# Designing a minibinder for 7,8-dihydroneopterin aldolase

The target is 7,8-dihydroneopterin aldolase from Actinomycetota.

Target sequence: MRAPPKQALLAGHRTMPDRIELRGLRVLAYCGALPEEQVRRQPFSIDADIEADLSPAGSTDDLARTVDYGALCGQIAAVANDQRFALMERFATVVAEELLRDERIDGVTISVTKCRPPVPEDLGSSGVRIQRRRT

Starting binder: MSEEEWEELVGEYLEELVERAREGDKQAFKQAYLEVKFVFKYAGIDPKELPPEIALNKLLYDEEFKKAFTKVLSKALSQ

Computed backbone of the complex, before any changes:
Amino acid sequence: MRAPPKQALLAGHRTMPDRIELRGLRVLAYCGALPEEQVRRQPFSIDADIEADLSPAGSTDDLARTVDYGALCGQIAAVANDQRFALMERFATVVAEELLRDERIDGVTISVTKCRPPVPEDLGSSGVRIQRRRT
Amino acid sequence: MSEEEWEELVGEYLEELVERAREGDKQAFKQAYLEVKFVFKYAGIDPKELPPEIALNKLLYDEEFKKAFTKVLSKALSQ
């Protein structure tokens, strides 16, 4: 029996996995290719989507069964505070790698935004967004 | 993050910027001027009422102005 037409159209389509959403985590960091950016901190904003199975926490209301977003914020802030980066891509990659050390996390999407880019033009911000998954 | 915590971080950013500009760092001086223009745009400040050059001098040398500027900048960056 042939697959129904709807199934053929949806083949390969994935539903959005459960995730924890962090928005607007603000830090100062040394990040940028200009020499002044390596010696003077500047403001960044970080967004993170953290893919994890939320059903254990949702089914039980048990704090031990959730990924602690406060700890996630602390890990991201530590990356920003402990290293210097030439590229926002590298900054975001290191954040992703640190978060993925937790086996409960299946994937992350990290956005790093430079809030006051050092350009003469009227640019609102500059940023990168990357995705990394556990293999 | 509370508005107070963000304002403190923005204050740290501006403090280092101002210190380096006072010491003759031309790139810090340029960036401080960019911050003045950004804040003027956000706050709707008329350059005829407060010339940007005067505001920059106040940012570098007037502590009360720097504190007020920090608050406005932190709000602008919360958008």
């Amino acid at each position: 029996m042939r697959a129904p037409p709807k199934q053929a159209l949806l083949a390969g389509h994935r539903t959005m996995p459960d995730r924890i959403e962090l928005r607007g985590l603000r830090v100062l960091a040394y990040c940028g290719a200009l020499p002044e950016e390596q010696v003077r901190r500047q403001p960044f904003s970080i967004d993170a989507d953290i893919e994890a199975d939320l059903s254990p926490a949702g089914s039980t209301d048990d704090l031990a069964r959730t990924v602690d977003y406060g700890a996630l914020c602390g890990q991201i802030a530590a990356v920003a505070n402990d290293q210097r980066f030439a590229l926002m891509e590298r900054f975001a990659t290191v954040v992703a790698e640190e978060l993925l050390r937790d086996e409960r996390i299946d994937g992350v999407t990290i956005s790093v935004t430079k809030c006051r880019p050092p350009v003469p033009e009227d640019l609102g911000s500059s940023g990168v967004r990357i995705q990394r998954r556990r293999t | 993050m509370s508005e107070e915590e963000w304002e403190e971080l923005v204050g740290e950013y501006l403090e280092e910027l101002v210190e380096r500009a006072r010491e003759g760092d031309k790139q810090a001086f340029k960036q401080a001027y960019l911050e003045v223009k950004f804040v003027f745009k956000y706050a709707g400040i008329d350059p005829k009422e407060l010339p940007p050059e005067i505001a920059l001098n106040k940012l570098l040398y007037d502590e009360e102005f720097k504190k007020a500027f920090t608050k406005v900048l932190s709000k602008a960056l919360s958008q």

All structures and binding outcomes described here are computed predictions, not measurements.

## Helices 1 and 2 against the target

Once L34M is introduced into helix 2, the binder is predicted to bind neither more nor less tightly. L34 only grazes target R116, V119 and P120. The more flexible methionine packs on target P118 and V119, and its backbone hydrogen-bonds to R116. Added contact evidently need not bring an advantage, and the starting design remains the incumbent, the best design so far.

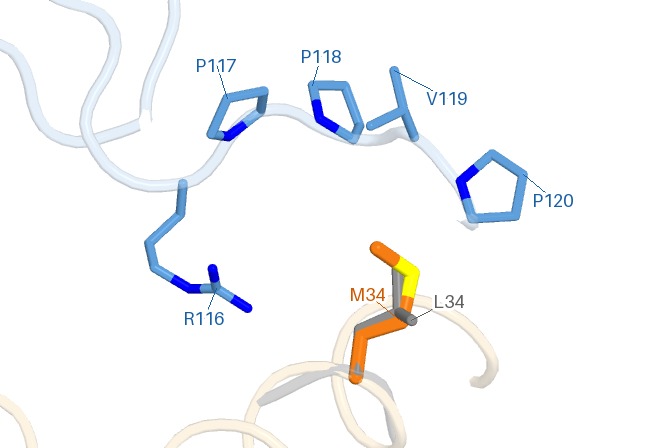
L34M beside target residues R116 to P120, with the old side chain gray, the new one orange and the target's residues blue. Only one of the repeated predictions is pictured each time, with dashes for its possible hydrogen bonds; the text follows the consensus of the predictions, so the two can differ.

The R20W variant, altered in helix 1, shows improved predicted binding. R20 donates a hydrogen bond to the backbone of target V39, but it also holds a positive charge close to target R40. Tryptophan gives up that bond and packs on both residues. Binder D25 gains a salt bridge to R40, while binder L17 loosens its contact there. The likely benefit is that a broad, neutral ring replaces a repelling charge. This candidate becomes the incumbent.

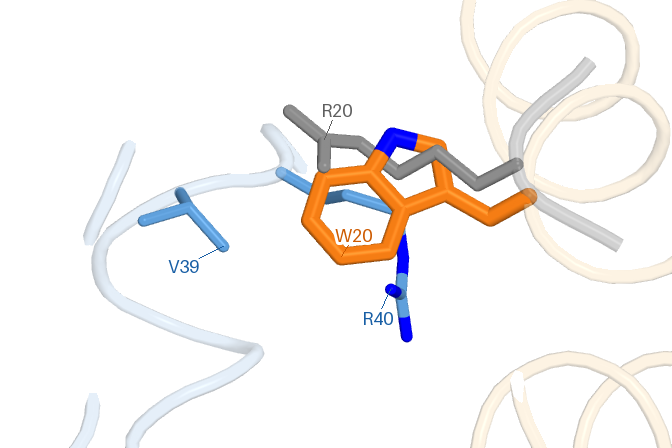
R20W with target V39 and R40.

The L17D variant's engagement with the target likely fades sharply, and no reliable bound arrangement emerges. In the incumbent, L17 of helix 1 merely brushes target R40, so lost contact hardly explains the result. Although aspartate could complement arginine, it may disturb the binder's own hydrophobic packing, and it favors a helix less than leucine does. L17 stays.

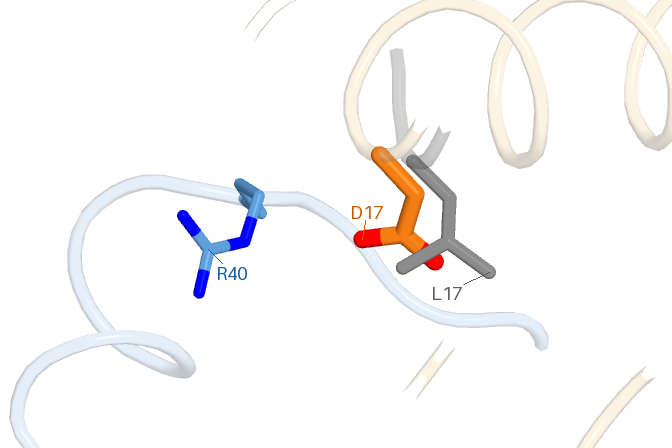
L17D with target R40.

With E12D introduced into helix 1, predicted affinity holds steady. E12 forms a salt bridge with target R41, whereas the shorter aspartate makes only glancing contact with target L28 and R41. The bridge itself thus appears dispensable, at least while a negative charge remains nearby. The incumbent keeps E12.

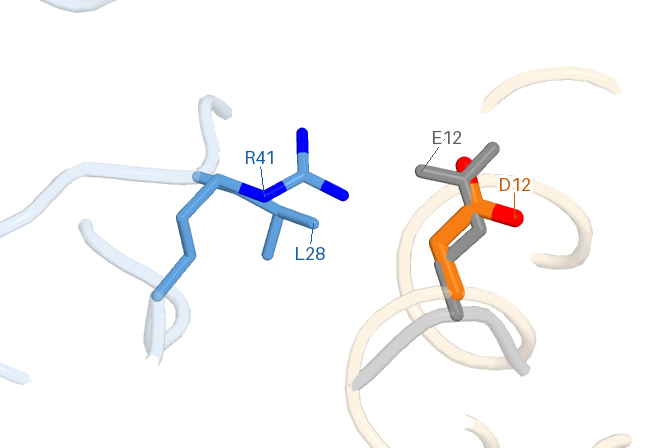
E12D with target L28 and R41.

## The C-terminal end of helix 4

Following S78W, the modelled complex shows essentially unchanged binding. Serine makes little contact with target R26 in the incumbent. Tryptophan packs on that arginine and hydrogen-bonds to it through the backbone. The chain end may be too mobile to profit from these contacts, and the substitution is not carried forward.

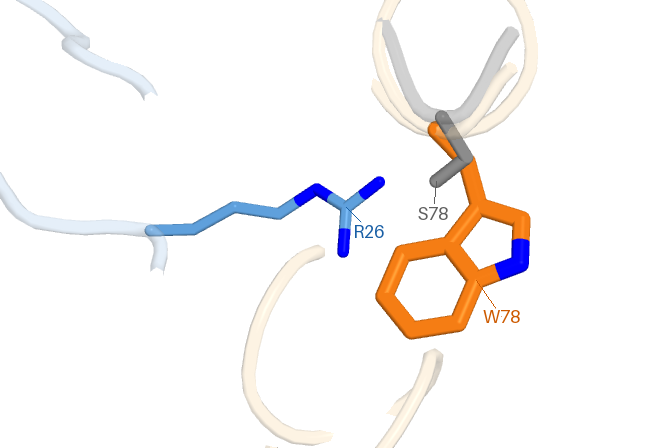
S78W with target R26.

Once L77K is introduced, the design is predicted to become a far weaker binder, with no dependable placement on the target. L77 packs on target R116, whose side chain offers a nonpolar stem as well as a charged tip. Lysine probably covers the stem less well while bringing a like charge toward the tip. Leucine is retained.

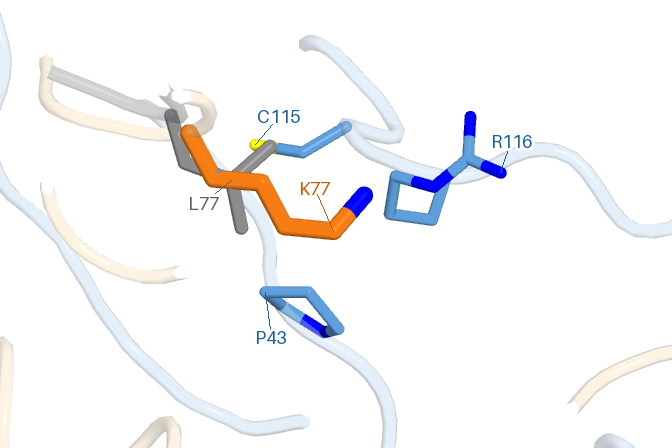
L77K overlaid on the incumbent's pose, with target P43, C115 and R116.

## The contact helices and their scaffold

The E16Q variant shows greatly reduced predicted binding, and its position on the target becomes uncertain. E16, in helix 1, packs on target R40, next to R41. Glutamine is nearly the same shape as glutamate but is neutral, which suggests that the negative charge is what suits this basic patch. The incumbent stands.

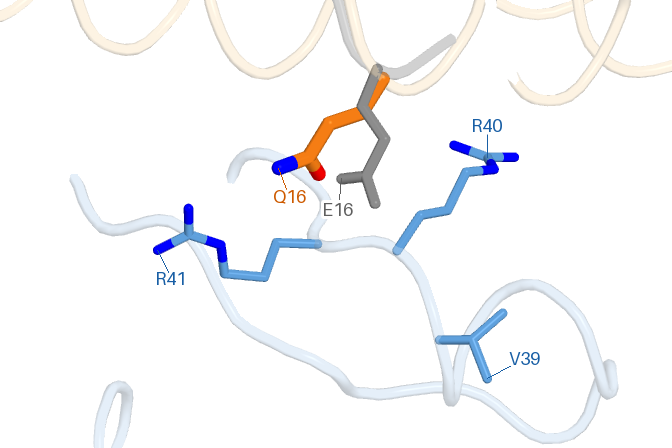
E16Q with target V39, R40 and R41.

The P51N variant's engagement likely falls away steeply, leaving no convincing complex. P51 lies in a binder loop and has no persistent contact with the target, so the interface does not explain the loss. Proline restricts the backbone, and the more flexible asparagine may unsettle the arrangement of the helices. The proline is kept.

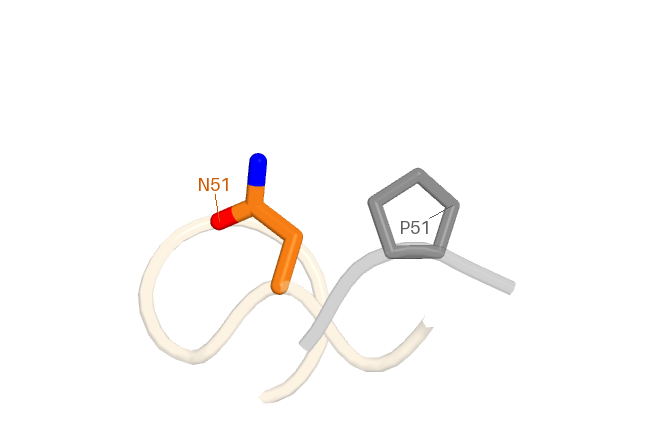
P51N overlaid on the incumbent's pose, with no target residue near enough to draw.

With L9R introduced into helix 1, predicted affinity drops heavily, and the binder finds no trustworthy pose. L9 packs on L28 in a target strand. Arginine would spoil this pairing of nonpolar side chains and add positive charge near target R26. Either effect could contribute, and the candidate is discarded.

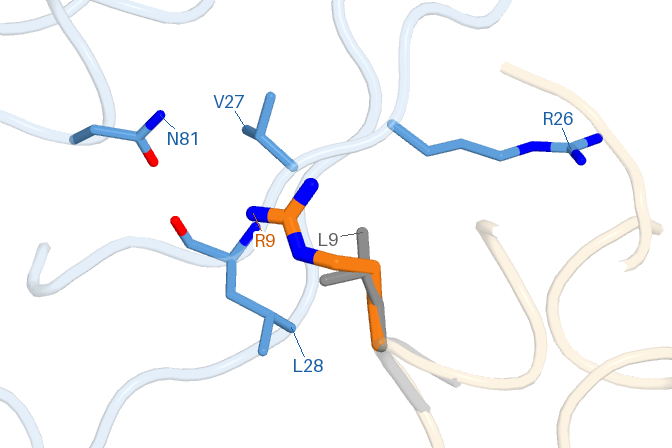
L9R overlaid on the incumbent's pose, with target R26, V27, L28 and N81.

Following E35Y, the complex shows severely impaired predicted binding and no well-defined geometry. E35, in helix 2, both packs on target R116 and forms a salt bridge with it. Tyrosine can stack against arginine, but it is bulkier and lacks the complementary charge, which this site seems to need. E35 remains.

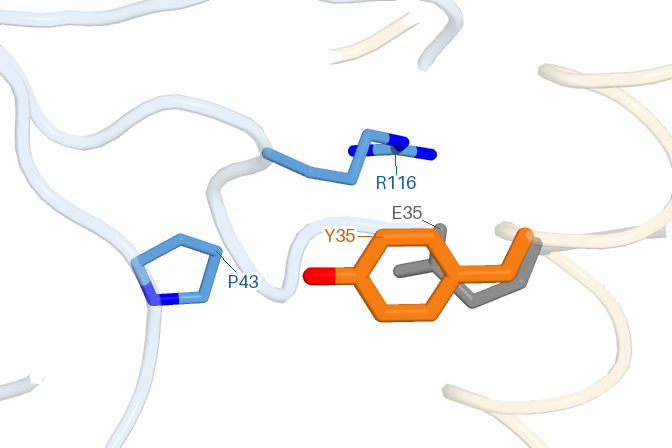
E35Y with target P43 and R116.

Once K66F is introduced into helix 4, the design becomes a tighter binder in the prediction. Neither lysine nor phenylalanine makes lasting contact with the target, so the contacts offer no explanation. The ring might improve packing within the binder, or one less positive charge might suit an arginine-rich site. The new incumbent is R20W/K66F.

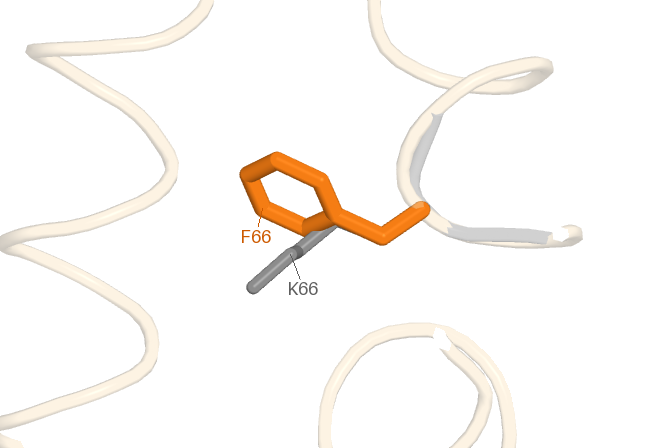
K66F, with no target residue close enough to be shown.

## Helix 1 and the R40–P43 stretch

The E12I variant shows much poorer predicted binding, without a credible docked structure. Isoleucine removes both the salt bridge to target R41 and the charge. E12D also lost the bridge, yet was tolerated. Together the two candidates suggest that an acidic side chain near R41 matters more than its exact reach. Glutamate stays.

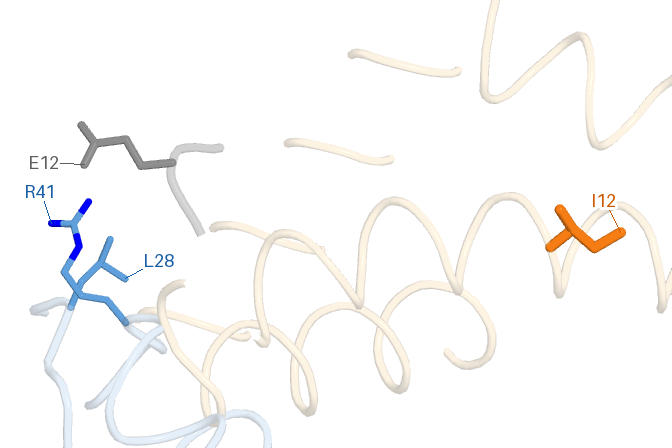
E12I overlaid on the incumbent's pose, with target L28 and R41.

The V10L variant's engagement with the target likely intensifies. V10 has no stable target contact, but the longer leucine reaches target P43 and packs on its ring. Elsewhere in helix 1, L9 extends its packing to target R26 and V27, and E16 gains a salt bridge with target R41. Leucine also favors helices more than valine does, so it may seat this whole segment better. R20W/K66F/V10L becomes the incumbent.

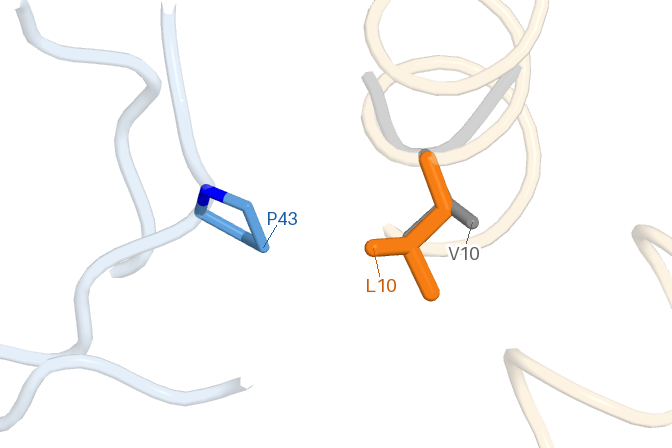
V10L with target P43.

With E16D introduced, affinity is expected to stay about level. Aspartate still packs on target R40 but loses the newly formed salt bridge to R41. Set beside E16Q, this repeats the pattern at binder position 12: shortening the acid is tolerated, while neutralizing it is not. The incumbent retains E16.

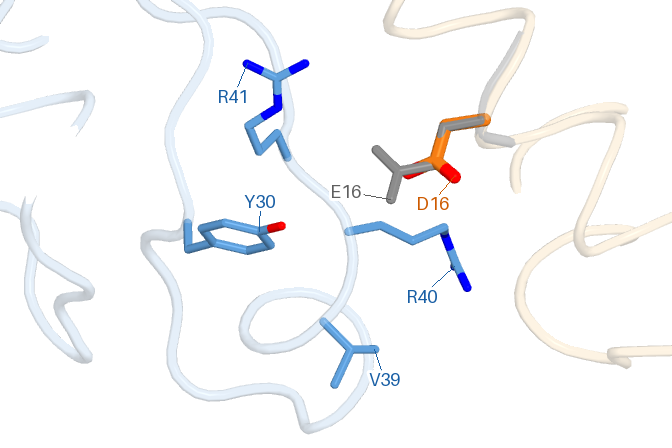
E16D with target Y30, V39, R40 and R41.

## The R116–D122 loop and the R26–L28 strand

Following L34M, now made on the current incumbent, the modelled complex shows unchanged binding. Leucine lightly touches target R116, P118, V119 and P120, while methionine settles against P118 and V119. Binder E16 gains a hydrogen bond to the backbone of target R41, and binder K41 stops packing on target D122. The two hydrophobic residues again appear interchangeable, and L34 stays.

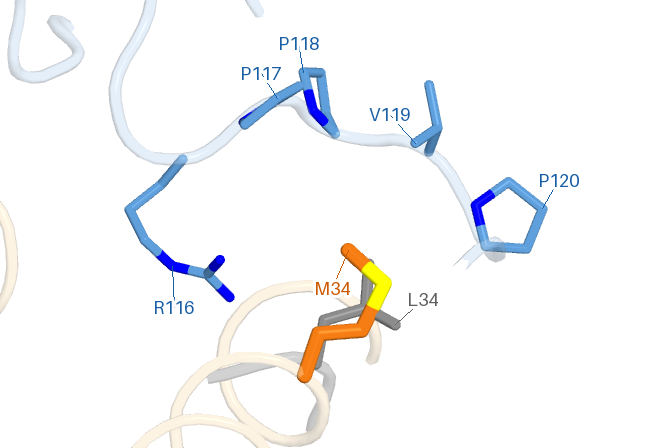
L34M in the later design, with target residues R116 to P120.

Once M1A is introduced at the binder's N-terminus, predicted binding is neither tighter nor weaker. M1 packs on target R26, and alanine loses that contact. The packing of binder L9 on target V27 also disappears, as does the bridge from binder E16 to target R41. These contacts seem peripheral, but with nothing gained, the incumbent keeps M1.

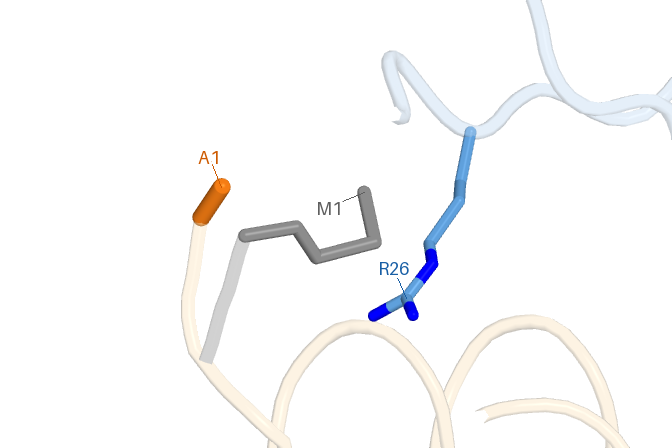
M1A with target R26.

The L9N variant shows a large reduction in predicted binding. L9 lies across target R26, V27 and L28, whereas asparagine scarcely reaches L28. Binder E16 also stops packing on target R40, and binder K41 on target D122. Since neutral asparagine fares badly just as arginine did, the common cause is probably the loss of a hydrophobic anchor. L9 is retained.

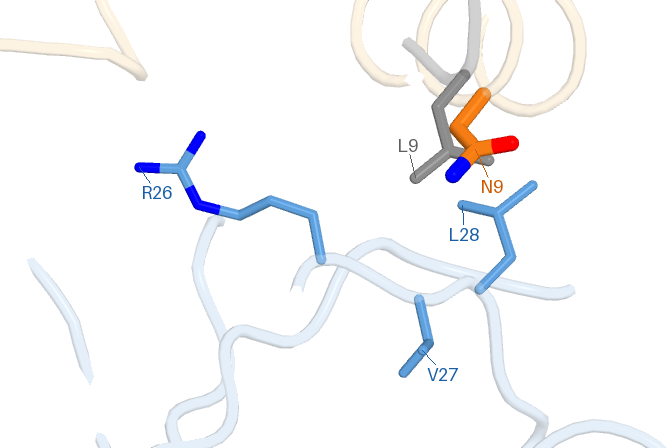
L9N with target R26, V27 and L28.

The F38K variant's engagement likely fades markedly, and no bound pose can be assigned with confidence. F38, in helix 2, packs on target R116, and an aromatic ring is a good partner for arginine. Lysine removes that surface and introduces a like charge, much as in L77K. The candidate is not adopted.

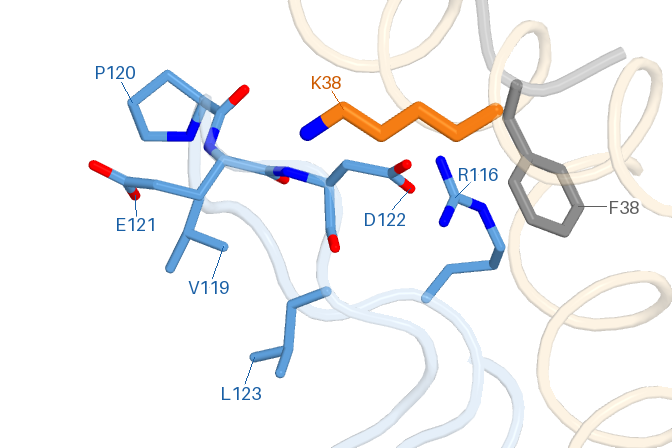
F38K overlaid on the incumbent's pose, with target R116 and V119 to L123.

## The assembled complex

The best design overall is V10L/R20W/K66F. It is predicted to bind far better than the starting design, and its interface is modelled with confidence.

Final binder: MSEEEWEELLGEYLEELVEWAREGDKQAFKQAYLEVKFVFKYAGIDPKELPPEIALNKLLYDEEFFKAFTKVLSKALSQ

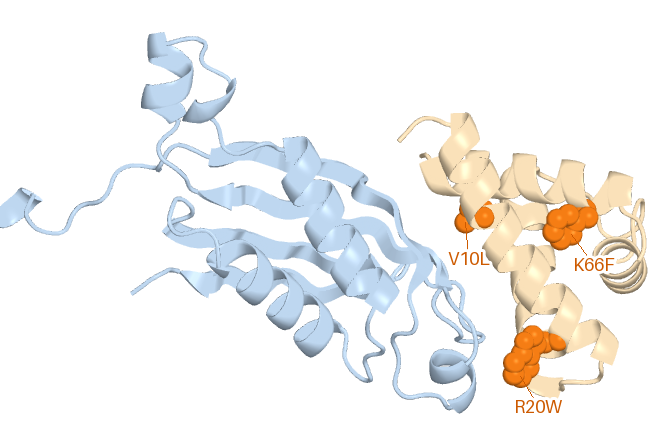
The whole final complex, with the target pale blue, the binder pale orange and the side chains that differ from the start as orange spheres.

## What the target wants

Along helix 1, the predictions favor hydrophobic packing next to negative charge. Binder L9 covers the target's R26–L28 strand and L10 meets target P43, with binder W6 and Y13 packing alongside, though those two were never varied. Binder positions 12 and 16 call for acids near target R40 and R41, and glutamate or aspartate serves when each is changed singly. At position 20, tryptophan against target V39 and R40 is preferred to arginine.

Around target R116, the predictions favor an acid at binder position 35, an aromatic ring at 38 and a nonpolar side chain at 77. Binder L17, P51 and F66 are also favored despite little or no target contact, possibly because they support the fold. The substitutions tried at binder positions 1, 34 and 78 make little difference.

The changes to avoid are placing positive charges beside the target's arginines, neutralizing the acids that face them, and putting polar side chains in place of the hydrophobic anchors.